The starting design is an antibody Fv directed at a VOC family protein from Actinomycetes.

Target: MLCRDEGEIDAYWANLSHVPDSEQCGWCKDRFGISWQIIPENMADLTRRPEQIGVMMGQKKIVIEELENA

Starting design: VH: EVQLQQSGPELVKPGASVKISCKASGYGFTTANMNWMKQSPEKSLEWIGEINPRNGDTTDNQKFKAKATLTVDKSSSTAYMQLKSLTSEDSAVYYCARNAGLYWGQGTSVTVSS VL: DIVLTQSPASLAVSLGQRATISCRASESVILFGLDLLQWYQQKPGQPPKVLIYAADRLDSGVPARFSGSGSGTDFSLNIHPVEEDDIAMYFCQQISNKPFTFGGGTKLEIK

This is the structural model for those sequences.
Amino acid sequence: MLCRDEGEIDAYWANLSHVPDSEQCGWCKDRFGISWQIIPENMADLTRRPEQIGVMMGQKKIVIEELENA
Amino acid sequence: EVQLQQSGPELVKPGASVKISCKASGYGFTTANMNWMKQSPEKSLEWIGEINPRNGDTTDNQKFKAKATLTVDKSSSTAYMQLKSLTSEDSAVYYCARNAGLYWGQGTSVTVSS
Amino acid sequence: DIVLTQSPASLAVSLGQRATISCRASESVILFGLDLLQWYQQKPGQPPKVLIYAADRLDSGVPARFSGSGSGTDFSLNIHPVEEDDIAMYFCQQISNKPFTFGGGTKLEIK
């Protein structure tokens, strides 16, 4: 799932994420046990610096602002 | 400059608990997760887990889930790791690290008496 | 868990020559098109220090004689030319999937 902005990420995450313990790095699991990856279209731009990669690896839902501000 | 200052060495008896502190400075404490690593005397490294300092949420390596408890105190910019029910296999150097390993504390030696 | 196998466990190299350390992962470490494999140097009595992130990207302030290569599951750290300051332990680490895991380490010595 490639999302244009945080609003799309939030919407898909709210609808799909059902298993909190499975959440990591934009991955979530729905109520049927299917895994979904929900990430921004510009993820490559948000993971250029090592600080950004480190922040991303600590996220469950991807939060674009946290990556931009890393 | 980023600094992670850990508490001093611990010499403890089997069955005891210890709480290691990791005080952060030089960056926004809540901007990155704090990670904890174990380095055995034979130098092997293991990731214990991480904690989100904004809300206290953790992700633990299942191997250490019953051994280690991770906490934070935002007001002092300090992360803690408590190790319980210590045995000789817990003797190691323990590190805190920011951003999955970009910056490491100086390490805390824990020796469980022999 | 992703198992990282480093080789060799110990390496002795003459000053000015090339040292090559291998790290092989049991599964791909690619996430978002990045090879999330890091290399660390650890000198006695010190914490590990990151040299390379994302498999081939040099951390700020690390000498250009260090380089990383590889993709997916097969990675190398190169040191050329080797200097006395390079006597240390070297570790690889994957951060693509939790739990994050480390290679077993390689001791570099000067012969």

H: and L: mark the binder's heavy and light chains, each numbered sequentially rather than by an antibody scheme; target residues have no prefix. Structures and outcomes alike are computational predictions, not measurements.

The Fv sits over the target's helical stretch from Pro50 to Gly58. L:Leu31, L:Leu36 and L:Phe100 gather around Met57, while L:Phe32 reaches Cys25, Gln37, Ile39, Met43 and Met56. H:Arg54 forms a salt bridge with Glu66. Each step mutates the best design so far, the incumbent.

## Step 1: Heavy 98

Q: Could H:R98K cost the binder some of its grip?

A: No, the predicted grip stays about as before. Either positive side chain at this CDR-H3 position only grazes Glu51. Neighbouring H:Asn99 loses its hydrogen bond to the Glu51 backbone at no evident cost. The incumbent stays.

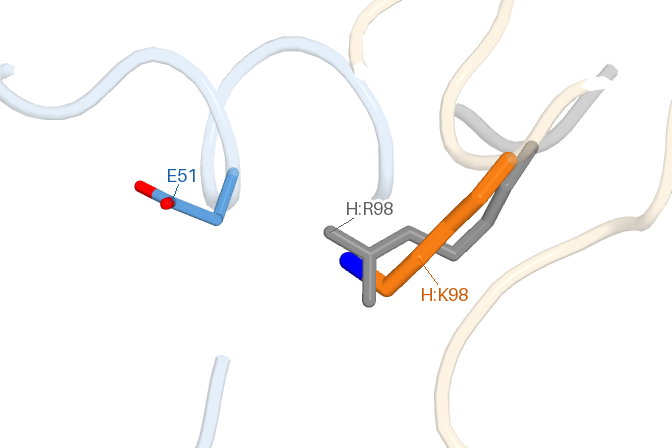
H:R98K beside Glu51, with the old side chain gray, the new one orange and target residues blue. Throughout, dashed lines are the polar contacts of just the one model drawn; the description keeps to bonds found in a majority of the models.

## Step 2: Light 53

Q: How would you describe the impact of L:Y53G on binding?

A: Strongly negative, by prediction. The framework tyrosine lies against Pro50 and Ile53, and with glycine the complex cannot be placed reliably. Removing the ring probably takes away an important support. Tyrosine stays.

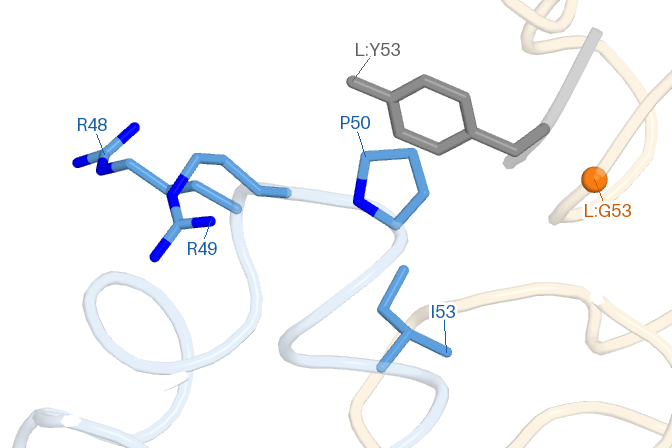
L:Y53G with target Arg48, Arg49, Pro50 and Ile53.

## Step 3: Heavy 98 and 102, light 36

Q: Does H:R98K/H:L102I/L:L36W impair binding?

A: Yes, predicted binding is badly impaired, and no dependable pose emerges. Originally H:Arg98 brushes Glu51, H:Leu102 rests on Pro50 and Glu51, and L:Leu36 meets Met57. Lysine alone was tolerated, so tryptophan's bulk or isoleucine's branching may be responsible, but neither is isolated. All are dropped.

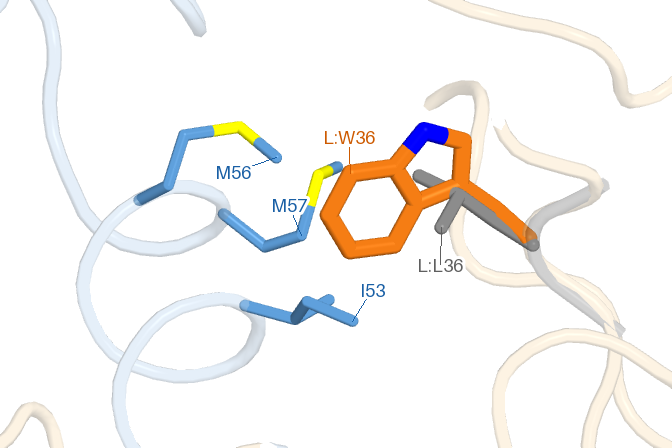
L:L36W, laid onto the earlier design's pose, with target Ile53, Met56 and Met57.

## Step 4: Heavy 33

Q: How would H:N33S change the interaction?

A: It is predicted to weaken it. This CDR-H1 asparagine hydrogen-bonds to the Gly58 backbone, whereas serine, probably too short, makes no lasting contact. The H:Asn99 bond to Glu51 also disappears. Asparagine stays.

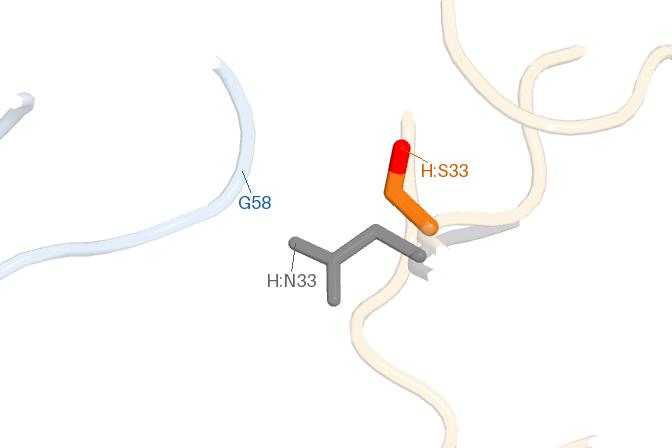
H:N33S with target Gly58.

## Step 5: Light 54

Q: After L:A54Q, does the binder attach better?

A: No, it is expected to attach less well. Alanine in CDR-L2 skims Ile53; glutamine also skims Thr47 and Arg48 without settling on them. L:Leu36 shifts from Met57 to Ile53, and L:Tyr53 loses its packing on Ile53, suggesting that the longer side chain disturbs its neighbours. Alanine stays.

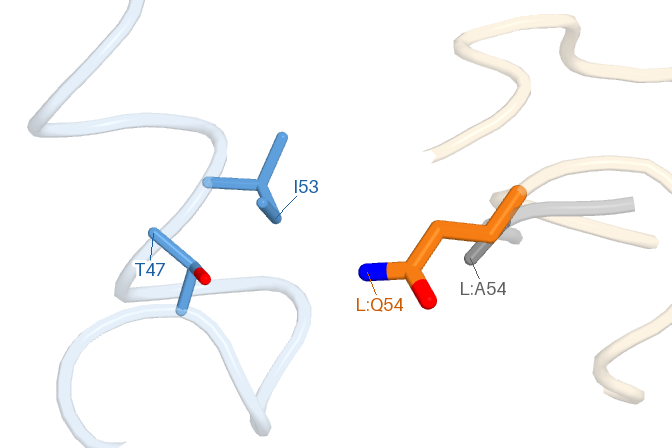
L:A54Q with target Thr47 and Ile53.

## Step 6: Light 34, 36 and 53

Q: Could L:L34F/L:L36S/L:Y53Q loosen the grip?

A: Yes, the modelled grip loosens sharply, leaving no trustworthy pose. The original residues cover Pro50, Ile53 and Met57. Polar serine and glutamine plausibly suit that greasy surface poorly, though no single mutation can be blamed. The incumbent stands.

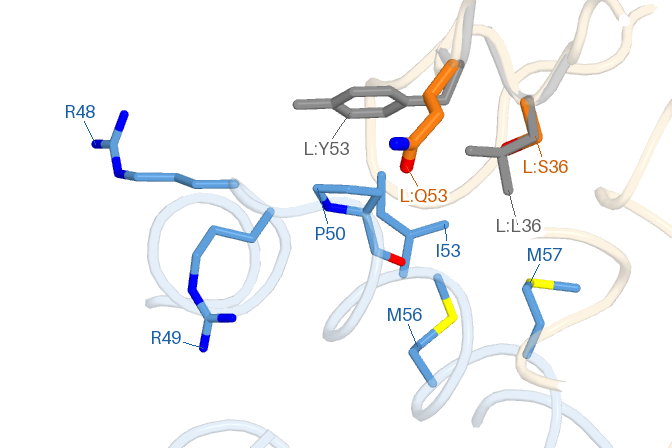
L:Y53Q/L:L36S, laid onto the earlier design's pose, with target residues including Pro50, Ile53 and Met57.

## Step 7: Light 96

Q: What impact does L:S96D have on binding?

A: Negligible, the prediction suggests. Serine and aspartate both sit at the fringe of Met57, so this CDR-L3 position seems able to carry a charge. L:Tyr53 gains a hydrogen bond to the Arg48 backbone without clear benefit. Serine stays.

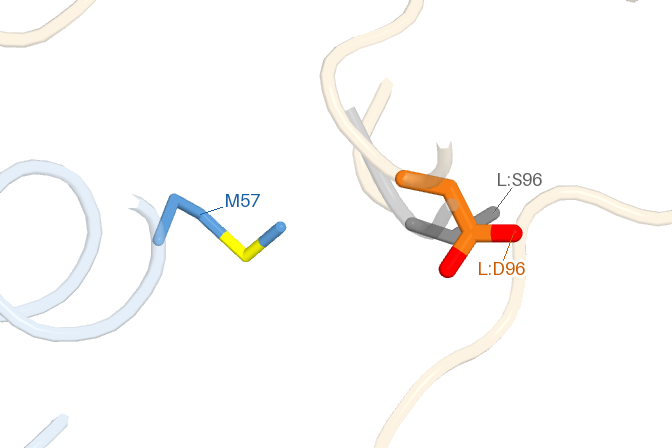
L:S96D with target Met57.

## Step 8: Light 32

Q: Does L:F32H impair binding?

A: No, it improves predicted binding. Histidine in CDR-L1 keeps phenylalanine's packing on Gln37, Ile39 and Met56, trades Met43 for Trp27, and hydrogen-bonds to Gln37 and the Cys25 backbone. A ring with polar nitrogens appears to suit this partly polar site. Elsewhere, L:Leu34 reaches Thr47 and L:Tyr53 bonds to the Arg48 backbone. This becomes the incumbent.

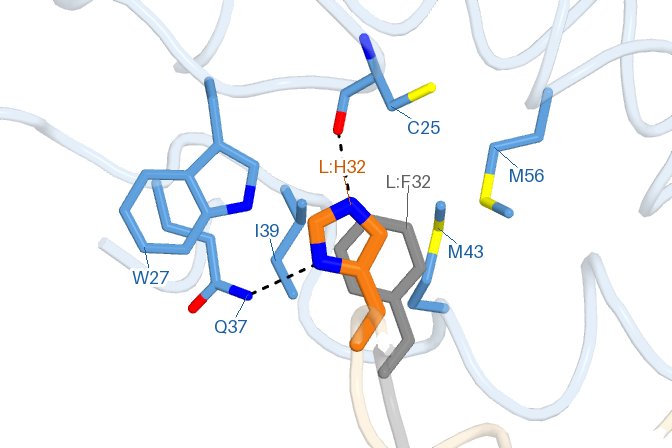
L:F32H with target Cys25, Trp27, Gln37, Ile39, Met43 and Met56.

## Step 9: Light 98

Q: What would L:K98R do to the interaction?

A: It would strengthen it, according to the prediction. Arginine in CDR-L3 preserves lysine's hydrogen bond to the Met57 backbone and also leans on Gln24. Its longer reach and flat tip probably let it serve both. The mutation is carried forward.

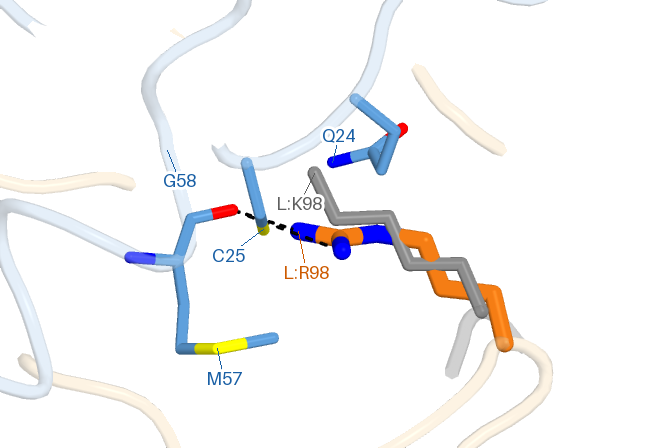
L:K98R with target Gln24, Cys25, Met57 and Gly58.

## Step 10: Heavy 32, 101 and 102

Q: With H:A32L/H:G101F/H:L102N, does the binder attach better?

A: Yes, it is predicted to attach better. In CDR-H1, leucine presses on Gly54 and Val55, which alanine only brushed. In CDR-H3, phenylalanine covers Met57 where glycine had no stable contact, while asparagine largely gives up leucine's hold on Pro50 and Glu51.

Nearby, H:Arg98 gains a salt bridge with Glu51, and H:Asn99 bonds to the Gly54 backbone and meets Met57. H:Tyr103 loses a hydrogen bond to Glu51, L:Leu31 leaves Met57, and L:Leu34 leaves Ile53. Fuller nonpolar coverage of the helix may explain the gain, but the credit belongs to the set, which joins the incumbent.

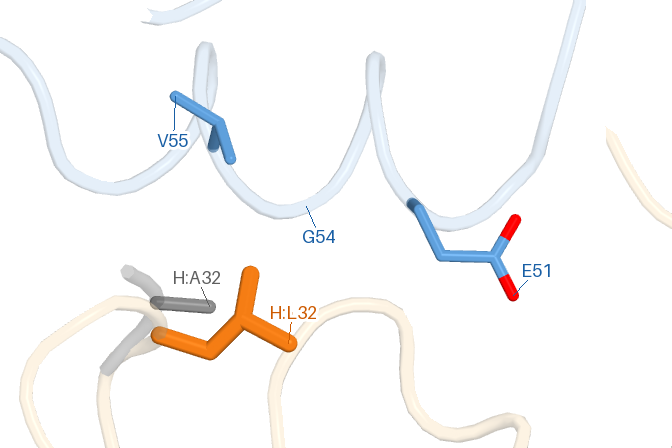
H:A32L with target Glu51, Gly54 and Val55.

## Step 11: Heavy 32

Q: Could H:L32G cost the binder some grip?

A: Yes, the computed grip loosens. Glycine abandons Gly54 and Val55, H:Asn99 loses its Gly54 bond, and both H:Asn99 and H:Phe101 come off Met57. New contacts from H:Ala100 to Pro50 and L:Leu31 to Met57 do not compensate. Leucine seems to help seat the heavy-chain loops, and it stays.

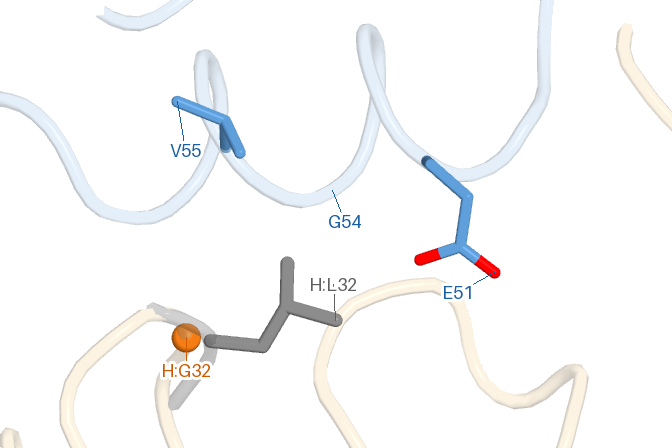
H:L32G with target Glu51, Gly54 and Val55.

## Step 12: Light 100

Q: How would you describe the effect of L:F100E?

A: Most likely negligible for predicted binding. Glutamate in CDR-L3 only grazes Met57, on which phenylalanine rested, and L:Arg98 slips off Gln24. The contacts do not explain why these losses cost so little. Phenylalanine stays.

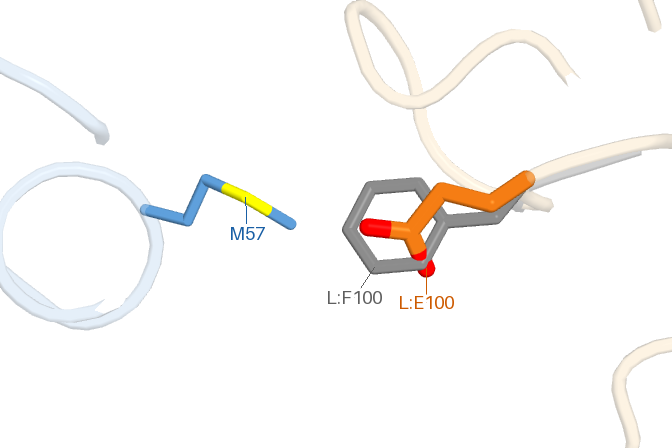
L:F100E with target Met57.

## Step 13: Heavy 57

Q: Does H:D57S impair binding?

A: No; predicted binding is left intact. The CDR-H2 aspartate makes only glancing contact with Lys60, and serine makes no steady contact. Despite their opposite charges, the original pair apparently contributes little. The incumbent is unchanged.

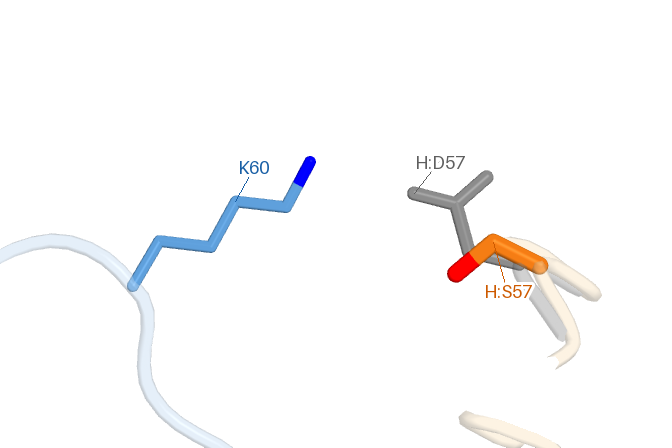
H:D57S with target Lys60.

## Step 14: Light 53

Q: How would L:Y53F change the interaction?

A: The prediction shows little change. Phenylalanine loses the hydrogen bond to the Arg48 backbone but still covers Pro50 and Ile53, and adds Arg49. The ring thus seems to matter more than the hydroxyl. Tyrosine remains.

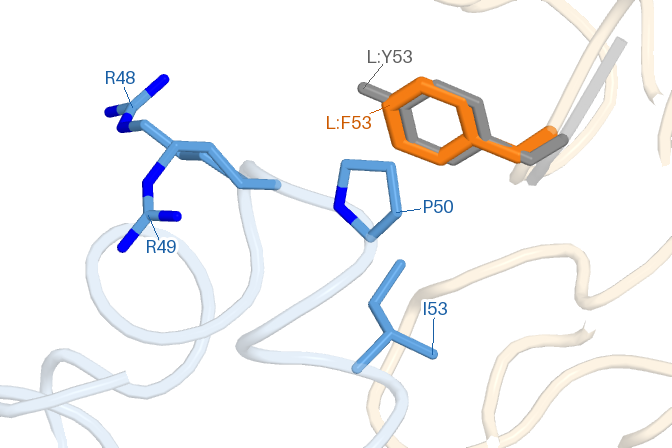
L:Y53F with target Arg48, Arg49, Pro50 and Ile53.

## Step 15: Heavy 99

Q: After H:N99A, does the binder attach better?

A: No, about as before in the model. Alanine in CDR-H3 still lies against Gly54 but gives up the backbone hydrogen bond and Met57, and H:Phe101 also leaves Met57. These contacts appear dispensable here. Asparagine is kept.

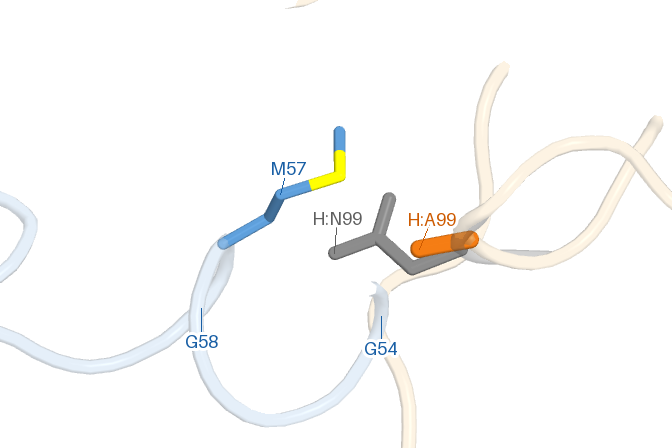
H:N99A with target Gly54, Met57 and Gly58.

## Step 16: Light 53

Q: Could L:Y53R cost the binder its grip?

A: Yes, much of the predicted grip goes. Arginine keeps Pro50 but loses Ile53 and the Arg48 bond, and the salt bridge from H:Arg98 to Glu51 breaks. A flexible, charged side chain is probably a poor substitute for a ring, particularly near the target's Arg48 and Arg49. Tyrosine stays.

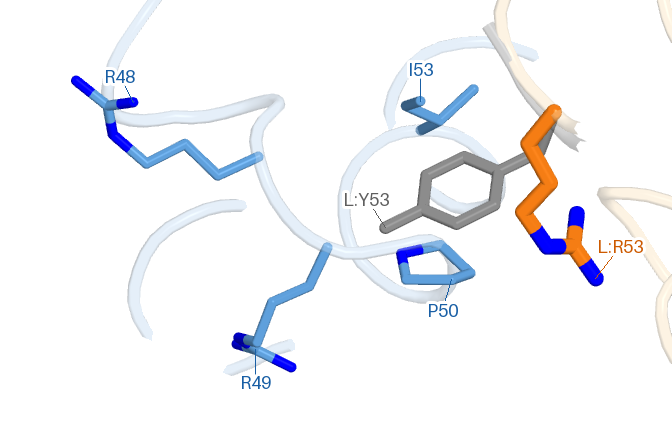
L:Y53R with target Arg48, Arg49, Pro50 and Ile53.

## What the target favors

The best design comes from step 10 and carries H:A32L/H:G101F/H:L102N/L:F32H/L:K98R. Its interface is confidently modelled, and its predicted binding is far better than at the start.

Final design: VH: EVQLQQSGPELVKPGASVKISCKASGYGFTTLNMNWMKQSPEKSLEWIGEINPRNGDTTDNQKFKAKATLTVDKSSSTAYMQLKSLTSEDSAVYYCARNAFNYWGQGTSVTVSS VL: DIVLTQSPASLAVSLGQRATISCRASESVILHGLDLLQWYQQKPGQPPKVLIYAADRLDSGVPARFSGSGSGTDFSLNIHPVEEDDIAMYFCQQISNRPFTFGGGTKLEIK

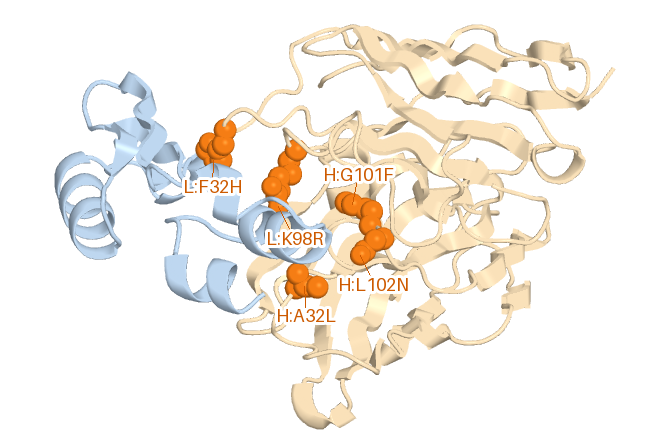
The final complex, with the target pale blue, the binder pale orange and side chains that differ from the start as orange spheres.

The predictions favor nonpolar cover for the target's helix: an aromatic ring at L:53 over Pro50 and Ile53, and leucine at H:32 against Gly54 and Val55. Met57 is surrounded by H:Phe101, L:Ile95 and L:Phe100, although it need not keep every partner.

Around that core, they favor polar side chains with the right reach: histidine at L:32 for Cys25 and Gln37, arginine at L:98 for Gln24 and the Met57 backbone, and asparagine over serine at H:33. H:Arg54 and H:Arg98 pair with Glu66 and Glu51, and L:Arg57 bonds to the backbone of Thr47 and Arg48, though no step isolates the value of these contacts.

The substitutions tried at H:57, H:99, L:96 and L:100 make little predicted difference. The predictions argue against glycine or arginine at L:53, glycine at H:32 and glutamine at L:54, and suggest caution with combined changes that replace L:Leu36.